# Mutating a nanobody against the putative HNH nuclease YajD

Target, YajD from Bacillota: MKIVKAFYKTTRWLKKRERILRRDEYLCQECKRFGKSTTAQTVHHIHPLEDHPEYGYENWNLISLCNPCHGSMHDRTTDELTEIGKRWKERASPPLVENSN

Starting nanobody: EVQLVESGGGLVQPGGSLRLSCAASGVTFSNYEQGWFRQAPGKGREFVATHLLRYGIDRTNYADSVKGRFTISRDNAGNSVYLQMNSLRAEDTAVYYCLFQIFSPGEEGRFYDYWGQGTQVTVSS

Structure prediction before any mutation:
């Protein structure tokens, strides 16, 4: 069983996912930046779970996205963050003094 | 209450210049992305230029179509953002919208988006 698949099936994650969807009014946060109201279909880890498992449940690291925008966060060939994904990562990085936890 | 007021739009000939301003009230600037988006008739809204200013981060980004012609800036207090538009072309015709996006990492951990009502820029001979 893959660890990443198990994470997304836990009760803890399913509850967090629903909380984030409700927080975001079930709207894609990337589309919202372009004045569009598009229903969100997934919750995205801004700082990838593989790189920062300690951020896996942090509200500030999670945004609701439609499937097309979610697919645009990583390059399909390299699995690296795209420019769009990198910009979200910059917006969500905590200041050095705000998040000591 | 957060309010954004754009100004500086108008009618200008190709090759001309305009300077857009966006004044924010009801916020103190910290952890903001400020910027400009535009929407031409019959097209979707597109990114033009942004300035991300946070503790330890100071970055600007431009759409490829405006690099070298447009310059984003802000005042020292950060309450206003500007877009200097030079060498204007017909394809720059659009409604220009000011964005302030606030990142709050606290209990809700959410992004708040504030948009102005837009200012029309028309480039026509």
């Amino acid at each position: 069983m893959k660890i990443v698949k198990a994470f997304y099936k836990t009760t803890r994650w399913l509850k967090k996912r629903e909380r984030i969807l409700r927080r975001d009014e079930y709207l894609c946060q990337e589309c919202k930046r372009f004045g569009k109201s598009t229903t969100a279909q997934t919750v995205h880890h801004i700082h990838p779970l593989e790189d920062h498992p300690e951020y896996g449940y942090e509200n500030w690291n999670l945004i609701s996205l439609c499937n097309p925008c979610h697919g645009s966060m990583h390059d399909r060939t390299t699995d690296e963050l795209t420019e769009i994904g990198k910009r979200w990562k910059e917006r969500a990085s905590p200041p050095l003094v705000e998040n000591s936890n | 209450e957060v309010q954004l007021v754009e100004s500086g739009g108008g009618l200008v000939q190709p090759g001309g210049s305009l300077r857009l301003s966006c004044a924010a009230s009801g916020v103190t600037f910290s952890n903001y992305e400020q910027g400009w988006f535009r929407q031409a008739p019959g097209k979707g809204r597109e990114f033009v230029a942004t300035h991300l200013l946070r503790y330890g981060i100071d970055r600007t980004n431009y759409a490829d179509s405006v690099k070298g012609r447009f310059t984003i800036s802000r005042d020292n207090a950060g309450n206003s953002v500007y877009l200097q538009m030079n060498s204007l072309r017909a394809e720059d015709t659009a409604v220009y919208y000011c964005l302030f996006q606030i990142f709050s990492p606290g209990e809700e951990g959410r992004f708040y988006d504030y948009w102005g009502q837009g200012t029309q820029v028309t480039v026509s001979s």

The site was largely helical and rich in positive charge, including the target's R23, K32, R33, R87 and R91, with W60, W88 and E90 among them and a loop continuing from S93. The nanobody met it with its complementarity-determining regions (CDRs) and part of its framework. Residues are numbered sequentially along each chain, without an antibody numbering scheme.

All structures were computed, and every statement about binding is a prediction from the modelled interface rather than a measurement. Each variant was made from the running best and compared with it.

## The CDR3 loop

The first variant combined I102V and E107D, and its predicted affinity was higher. Binder position 102 had no steady target contact before or after, and position 107 lost a backbone hydrogen bond to the target's N59. Nearby, however, binder E108 gained a salt bridge with the target's R19, and binder F111 a backbone hydrogen bond to the target's K32. The shorter side chains may have let the loop settle differently. This became the running best.

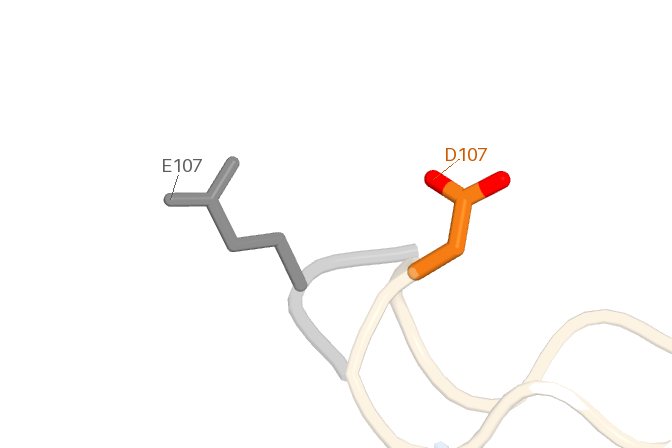
E107D, with the old binder laid onto the new pose: the old side chain is gray and the new one orange, and no target residue (blue in the close-ups) is near enough to appear. Each close-up shows one of several predicted models, with close polar atoms joined by dashes; the text goes by what most predictions agree on, which may be fewer bonds.

E108P with D113Y raised predicted affinity again. The proline gave up the salt bridge with the target's R19 but kept the backbone hydrogen bond to R23. Binder D113 had only rested against the target's K32, whereas the tyrosine hydrogen-bonded to Q29 and packed against Q29, K32 and R33. An aromatic ring suits the long stems of lysine and arginine, a plausible source of the gain, though proline may also have stiffened the loop. Both mutations were kept.

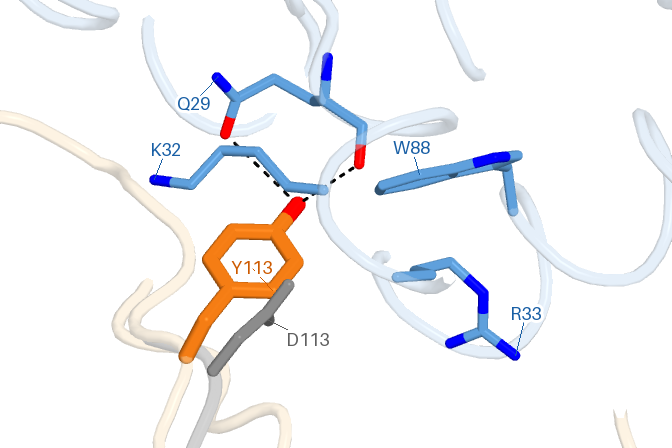
D113Y beside the target's Q29, K32, R33 and W88.

## CDR2 and the neighbouring loops

With R54Y and P105Y, predicted affinity was lower. Binder position 54 exchanged a hydrogen bond to the backbone of the target's R91 for one to that of S93, and packed on both residues. Binder Y105 reached the target's W60. Against these gains, binder E33 and Y55 lost packing on the target's R91 and E98, respectively. The added rings may have disturbed their neighbours, and neither was retained.

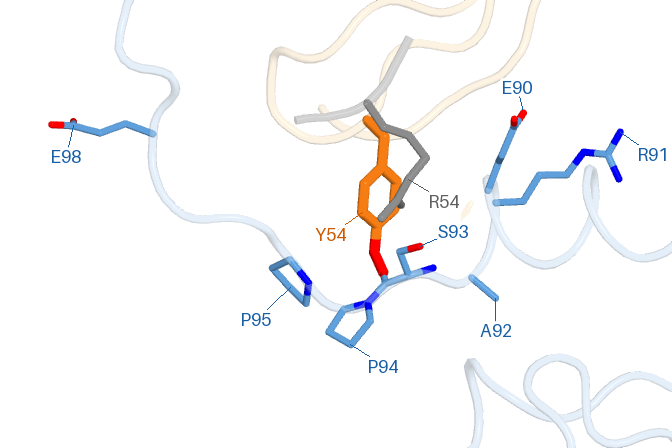
R54Y with the target's E90 to P95 and E98.

Q34M, D58S and R59N together gave higher predicted affinity. Binder positions 34 and 58 had no steady target contact in either form. Binder R59 had formed a salt bridge with the target's E90, which the asparagine only grazed. The contacts did not explain the improvement, and no single mutation could be credited. All three entered the running best.

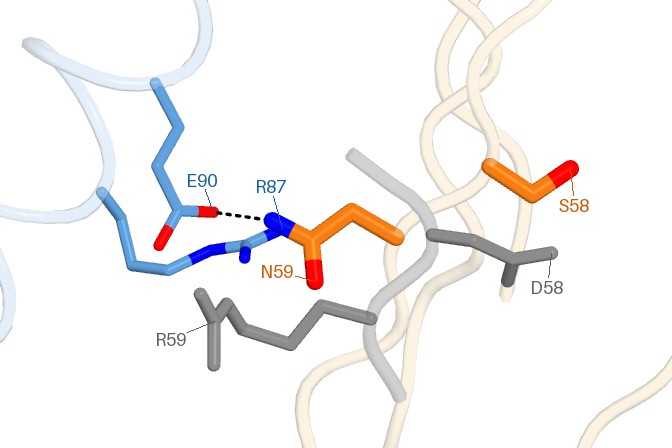
R59N and D58S near the target's R87 and E90.

Predicted affinity was far lower for R54Q with D107E, and the variant could not be placed confidently on the target. Binder R54 had only brushed the target's R91 and S93, while binder D107 had packed on R23. Glutamate at 107 had been compatible with the starting pose, which cast some suspicion on R54Q, although the surrounding loop had since changed. The pair was discarded.

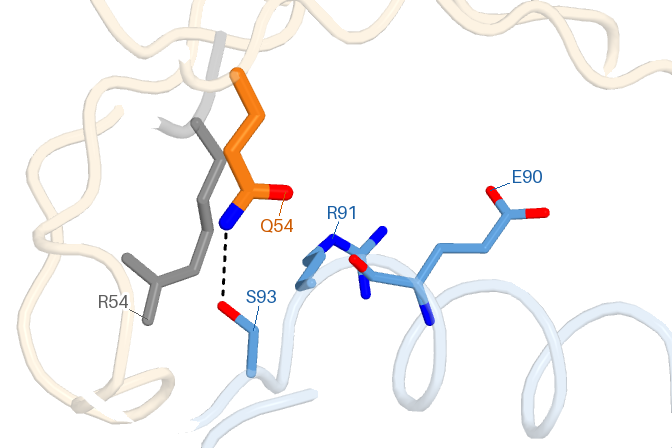
R54Q beside the target's E90, R91 and S93.

Y55F with F111V also left predicted affinity far lower. The ring at binder position 55 moved from the target's P95 to V97. Binder F111 had packed against the target's W88, but valine made no steady contact, and binder D107 lost its packing on R23. A short, branched side chain probably could not replace a ring against the tryptophan. The running best stood.

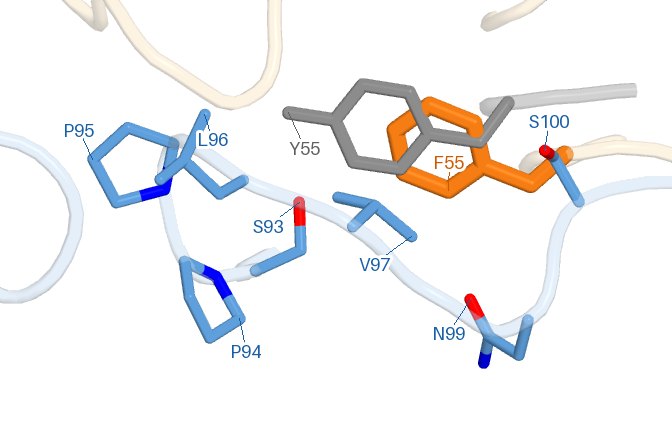
Y55F along the target's S93 to V97, with N99 and S100.

The combination of Y55P, F103V and G109K lowered predicted affinity sharply. Binder Y55 and F103 had packed on the target's P95 and R91, and binder G109 had lain lightly against R23, D24, N59 and W60. None of the replacements held a steady contact. The pose shifted, and binder D107 and P108 let go of the target's R23. Lysine may have been too large and too positive for the glycine's place, but the lost rings could matter as much. The variant was dropped.

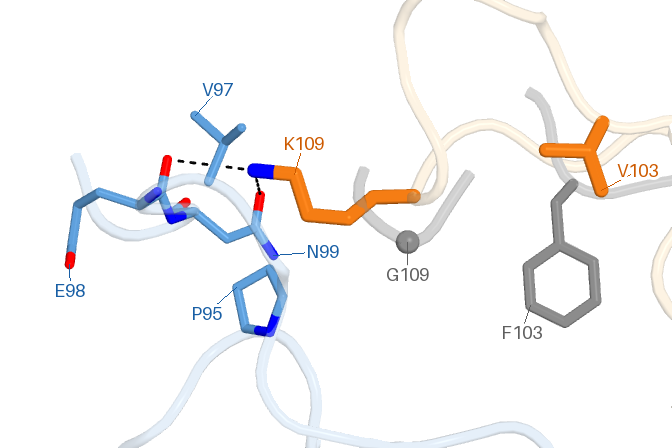
G109K and F103V, with the old binder laid onto the new pose and the target's P95, V97, E98 and N99 drawn.

## Around the target's R33 and the S93 loop

For L53Q with Y113N, predicted affinity was far lower. Binder position 53 made no steady contact either way. The asparagine at 113 hydrogen-bonded to the backbone of the target's K32 and R33, but lost the bonds to Q29 and the packing on K32. The pose shifted, and binder F37 and L99 came away from the target's R33. New hydrogen bonds apparently could not make up for the ring, and the running best was unchanged.

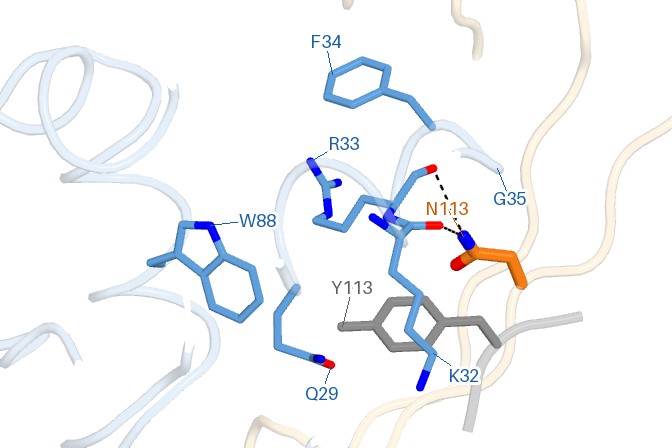
Y113N with the target's Q29, K32 to G35 and W88.

Y55H and L99M yielded lower predicted affinity. The histidine left the target's P95, hydrogen-bonding to S93 and packing on L96 instead. Binder L99 had packed on the target's R33, which the more flexible methionine scarcely reached. Looser packing at either place could account for the decline. Neither mutation was carried forward.

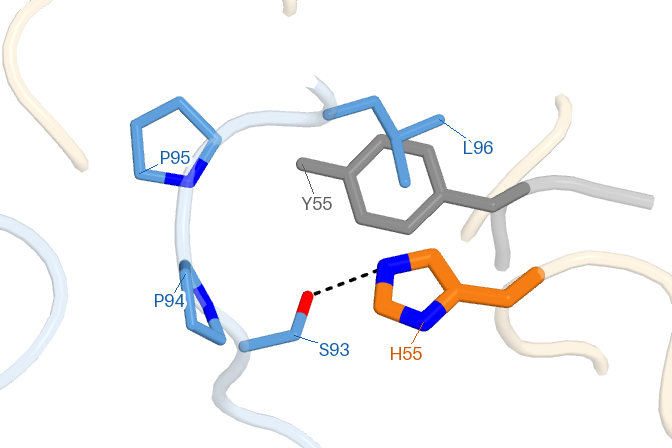
Y55H beside the target's S93, P94, P95 and L96.

When E33Q was paired with R54D, predicted affinity was far lower and no reliable pose emerged. Binder E33 had formed salt bridges with the target's R33, R87 and R91. Glutamine has nearly the same shape but no charge, so it could not balance this arginine cluster. That was a likely cause, although the charge reversal at binder position 54, at the edge of the site, may have contributed. Both were set aside.

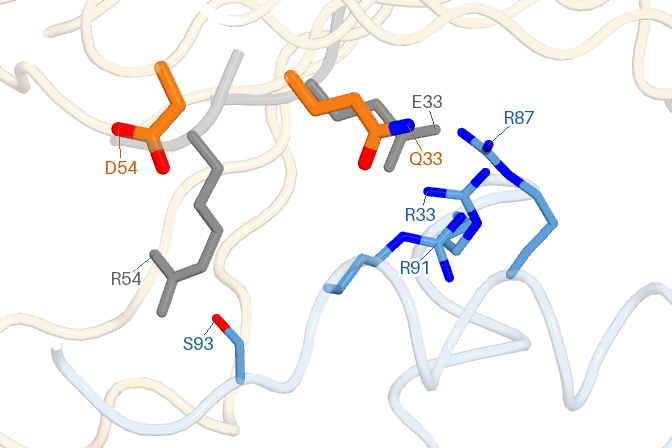
R54D and E33Q laid onto the earlier pose, with the target's R33, R87, R91 and S93.

A variant bearing L99V, R110E and Y113F had far lower predicted affinity, again without a dependable pose. It shortened the binder leucine that had packed on the target's R33, reversed the charge of the binder arginine lying against R23, and removed the hydroxyl from the tyrosine beside Q29. With no reliable structure, the loss could not be apportioned. The running best remained.

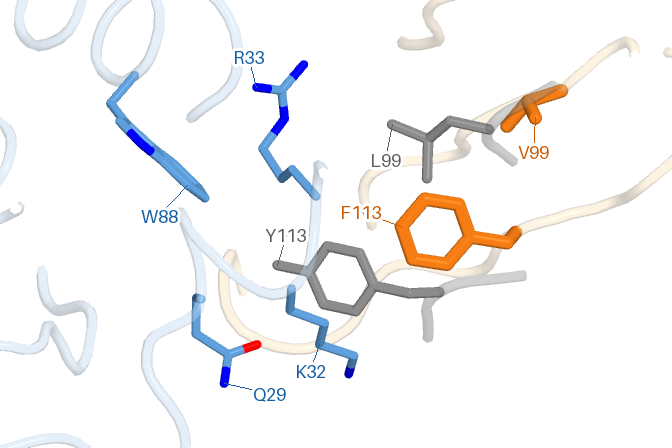
Y113F and L99V with the target's Q29, K32, R33 and W88.

R54F with Y113L made predicted affinity far lower. The phenylalanine at binder position 54 packed on the target's R91 and A92. The leucine at 113 kept only K32, losing Q29 and R33, and binder L99 also lost its packing on the target's R33. This suggested that position 113 needed the breadth of a ring as well as a hydrophobic surface. The pair was rejected.

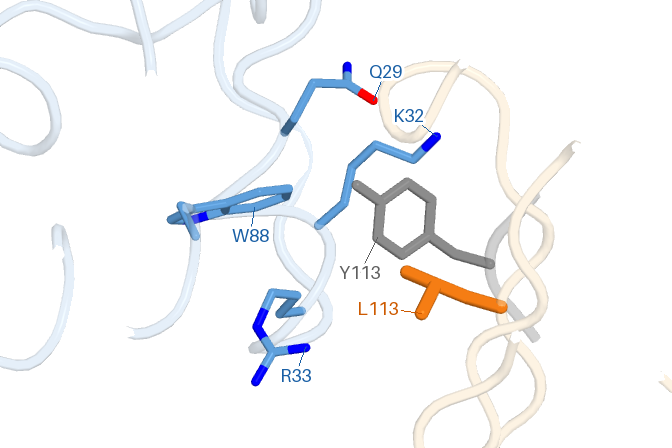
Y113L near the target's Q29, K32, R33 and W88.

Y55Q and R110I brought a large fall in predicted affinity. The glutamine traded packing on the target's P95 for a hydrogen bond to the backbone of P94 and contact with L96. The isoleucine still packed on the target's R23. Aromatic rings pack well against proline, so losing that pairing may have mattered, but the contacts hardly explained so large a fall. Neither was kept.

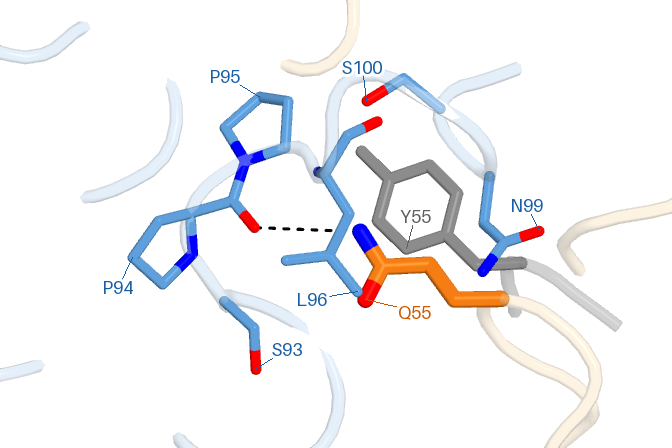
Y55Q with the target's S93 to L96, N99 and S100.

## The target's basic face and E90

With E33F, L52V and Y113S, predicted affinity was far lower and the binder's placement was uncertain. The binder lost the acid that had paired with the target's R33, R87 and R91, along with the ring covering K32 and R33. The leucine that had packed on the target's E90 was also shortened. Any of these could have undermined the pose, and the variant was discarded.

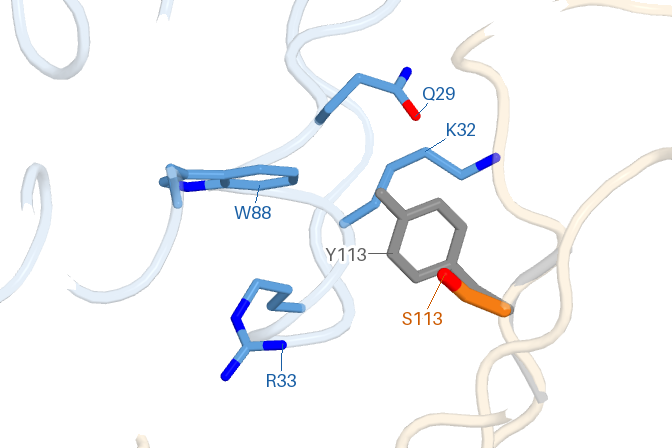
Y113S laid onto the earlier pose, beside the target's Q29, K32, R33 and W88.

Predicted affinity was likewise far lower for D107K with Y113E, which had no credible pose. Lysine put a positive charge where binder D107 had packed on the target's R23, inviting repulsion. Glutamate at 113 matched the target's K32 and R33 in charge, but lacked the flat surface that had lain against them. The running best stayed in place.

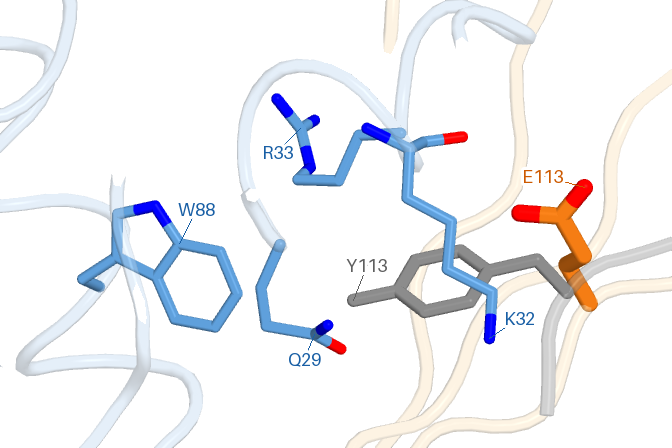
Y113E with the target's Q29, K32, R33 and W88.

E33Q with Q101Y gave far lower predicted affinity and no trustworthy pose. Both binder residues had engaged the target's R33, the glutamate by a salt bridge and the glutamine by a hydrogen bond. The mutations neutralized one partner and made the other much bulkier, probably leaving that arginine poorly accommodated. They were not retained.

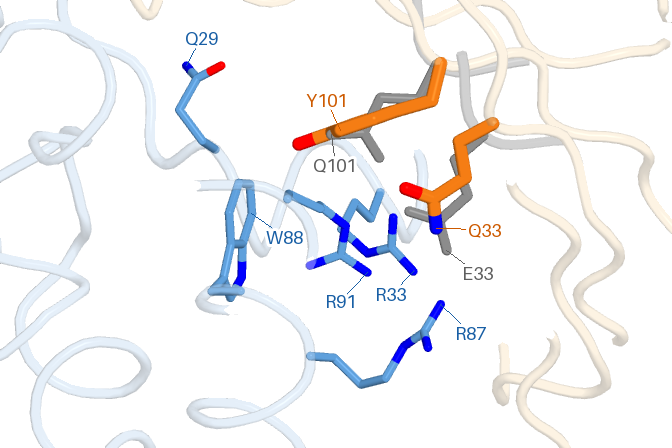
E33Q and Q101Y laid onto the earlier pose, among the target's Q29, R33, R87, W88 and R91.

N59K with Y113F left predicted affinity about the same. The lysine restored a salt bridge from binder position 59 to the target's E90. The phenylalanine lost the hydrogen bonds to the target's Q29 but still packed on K32 and R33. The ring thus seemed more important than its hydroxyl, though the salt bridge could have offset a loss. The running best was not replaced.

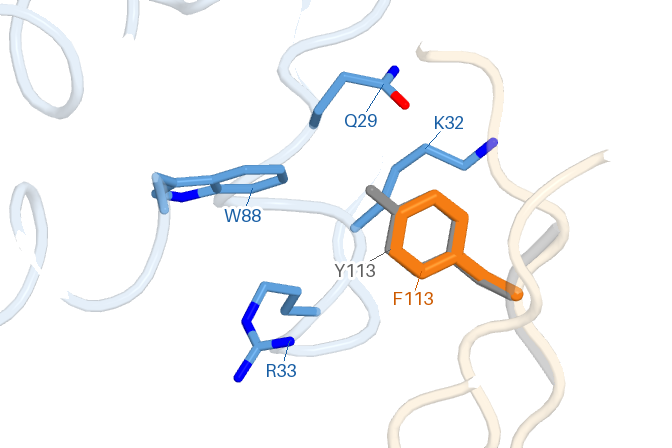
Y113F beside the target's Q29, K32, R33 and W88.

For T50K with Y113R, predicted affinity was far lower, and the pose was unresolved. Binder T50 had sat at the fringe of the target's R33 and R87, and binder Y113 against K32 and R33. Both mutations therefore brought positive charge toward positive neighbours, making repulsion a reasonable inference. Neither was adopted.

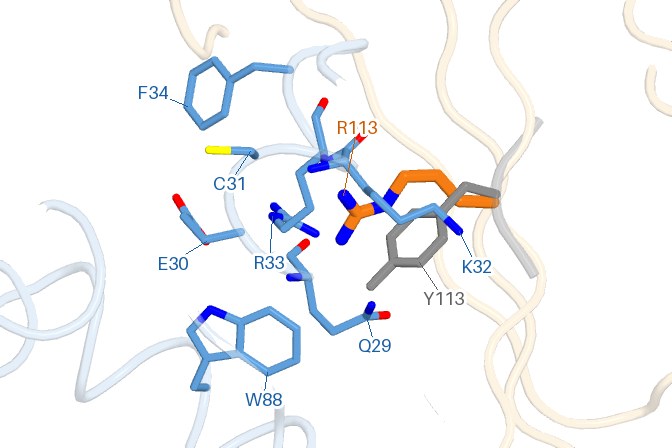
Y113R laid onto the earlier pose, with the target's Q29 to F34 and W88.

L52F, F103L and Y113F together left predicted affinity essentially unchanged. Binder F52 kept the packing on the target's E90 and extended it to R91, while binder L103 no longer reached R91. One ring may have stood in for the other. Binder F113 again covered the target's K32 and R33 without bonding to Q29. The running best was retained.

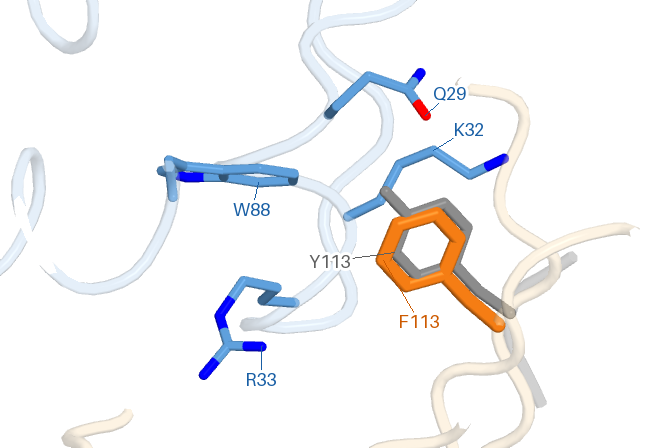
Y113F with the target's Q29, K32, R33 and W88.

## What the target favored

The best design overall carried Q34M, D58S, R59N, I102V, E107D, E108P and D113Y. Its predicted affinity was far higher than the starting nanobody's, and its modelled interface was confident.

Final nanobody: EVQLVESGGGLVQPGGSLRLSCAASGVTFSNYEMGWFRQAPGKGREFVATHLLRYGISNTNYADSVKGRFTISRDNAGNSVYLQMNSLRAEDTAVYYCLFQVFSPGDPGRFYYYWGQGTQVTVSS

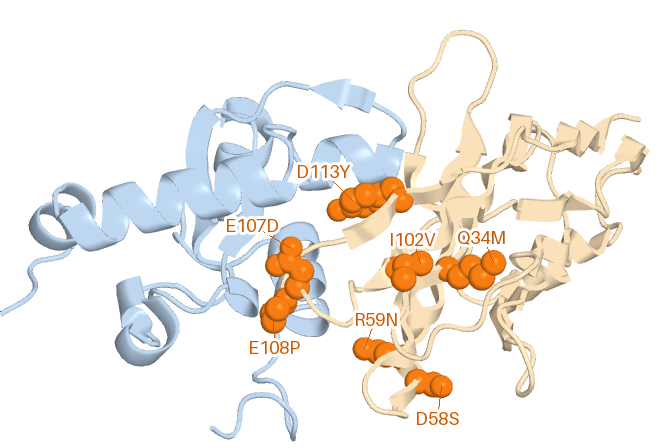
The final complex, with the target pale blue, the binder pale orange and side chains that differ from the start as orange spheres.

Because mutations always came in groups, the preferences at individual positions remained inferences. The predictions favored an acid at binder position 33, facing the target's R33, R87 and R91, with binder L99 packing on the target's R33 and binder Q101 hydrogen-bonding to it. They favored an aromatic ring, tyrosine or phenylalanine, at binder position 113 across the target's K32 and R33, and phenylalanine at 111 against W88.

Around this core, the best design held binder D107, P108 and R110 against the target's R23, binder Y55 on P95, and a ring on R91, supplied by binder F103 or, in one comparable variant, F52. A salt bridge from binder position 59 to the target's E90 appeared optional. Every variant replacing binder R54 or Y55 had lower predicted affinity, even though R54 made little contact. Above all, the predictions argued against neutralizing binder E33, trading the rings at 111 and 113 for non-aromatic side chains, and adding positive charge opposite the target's arginines.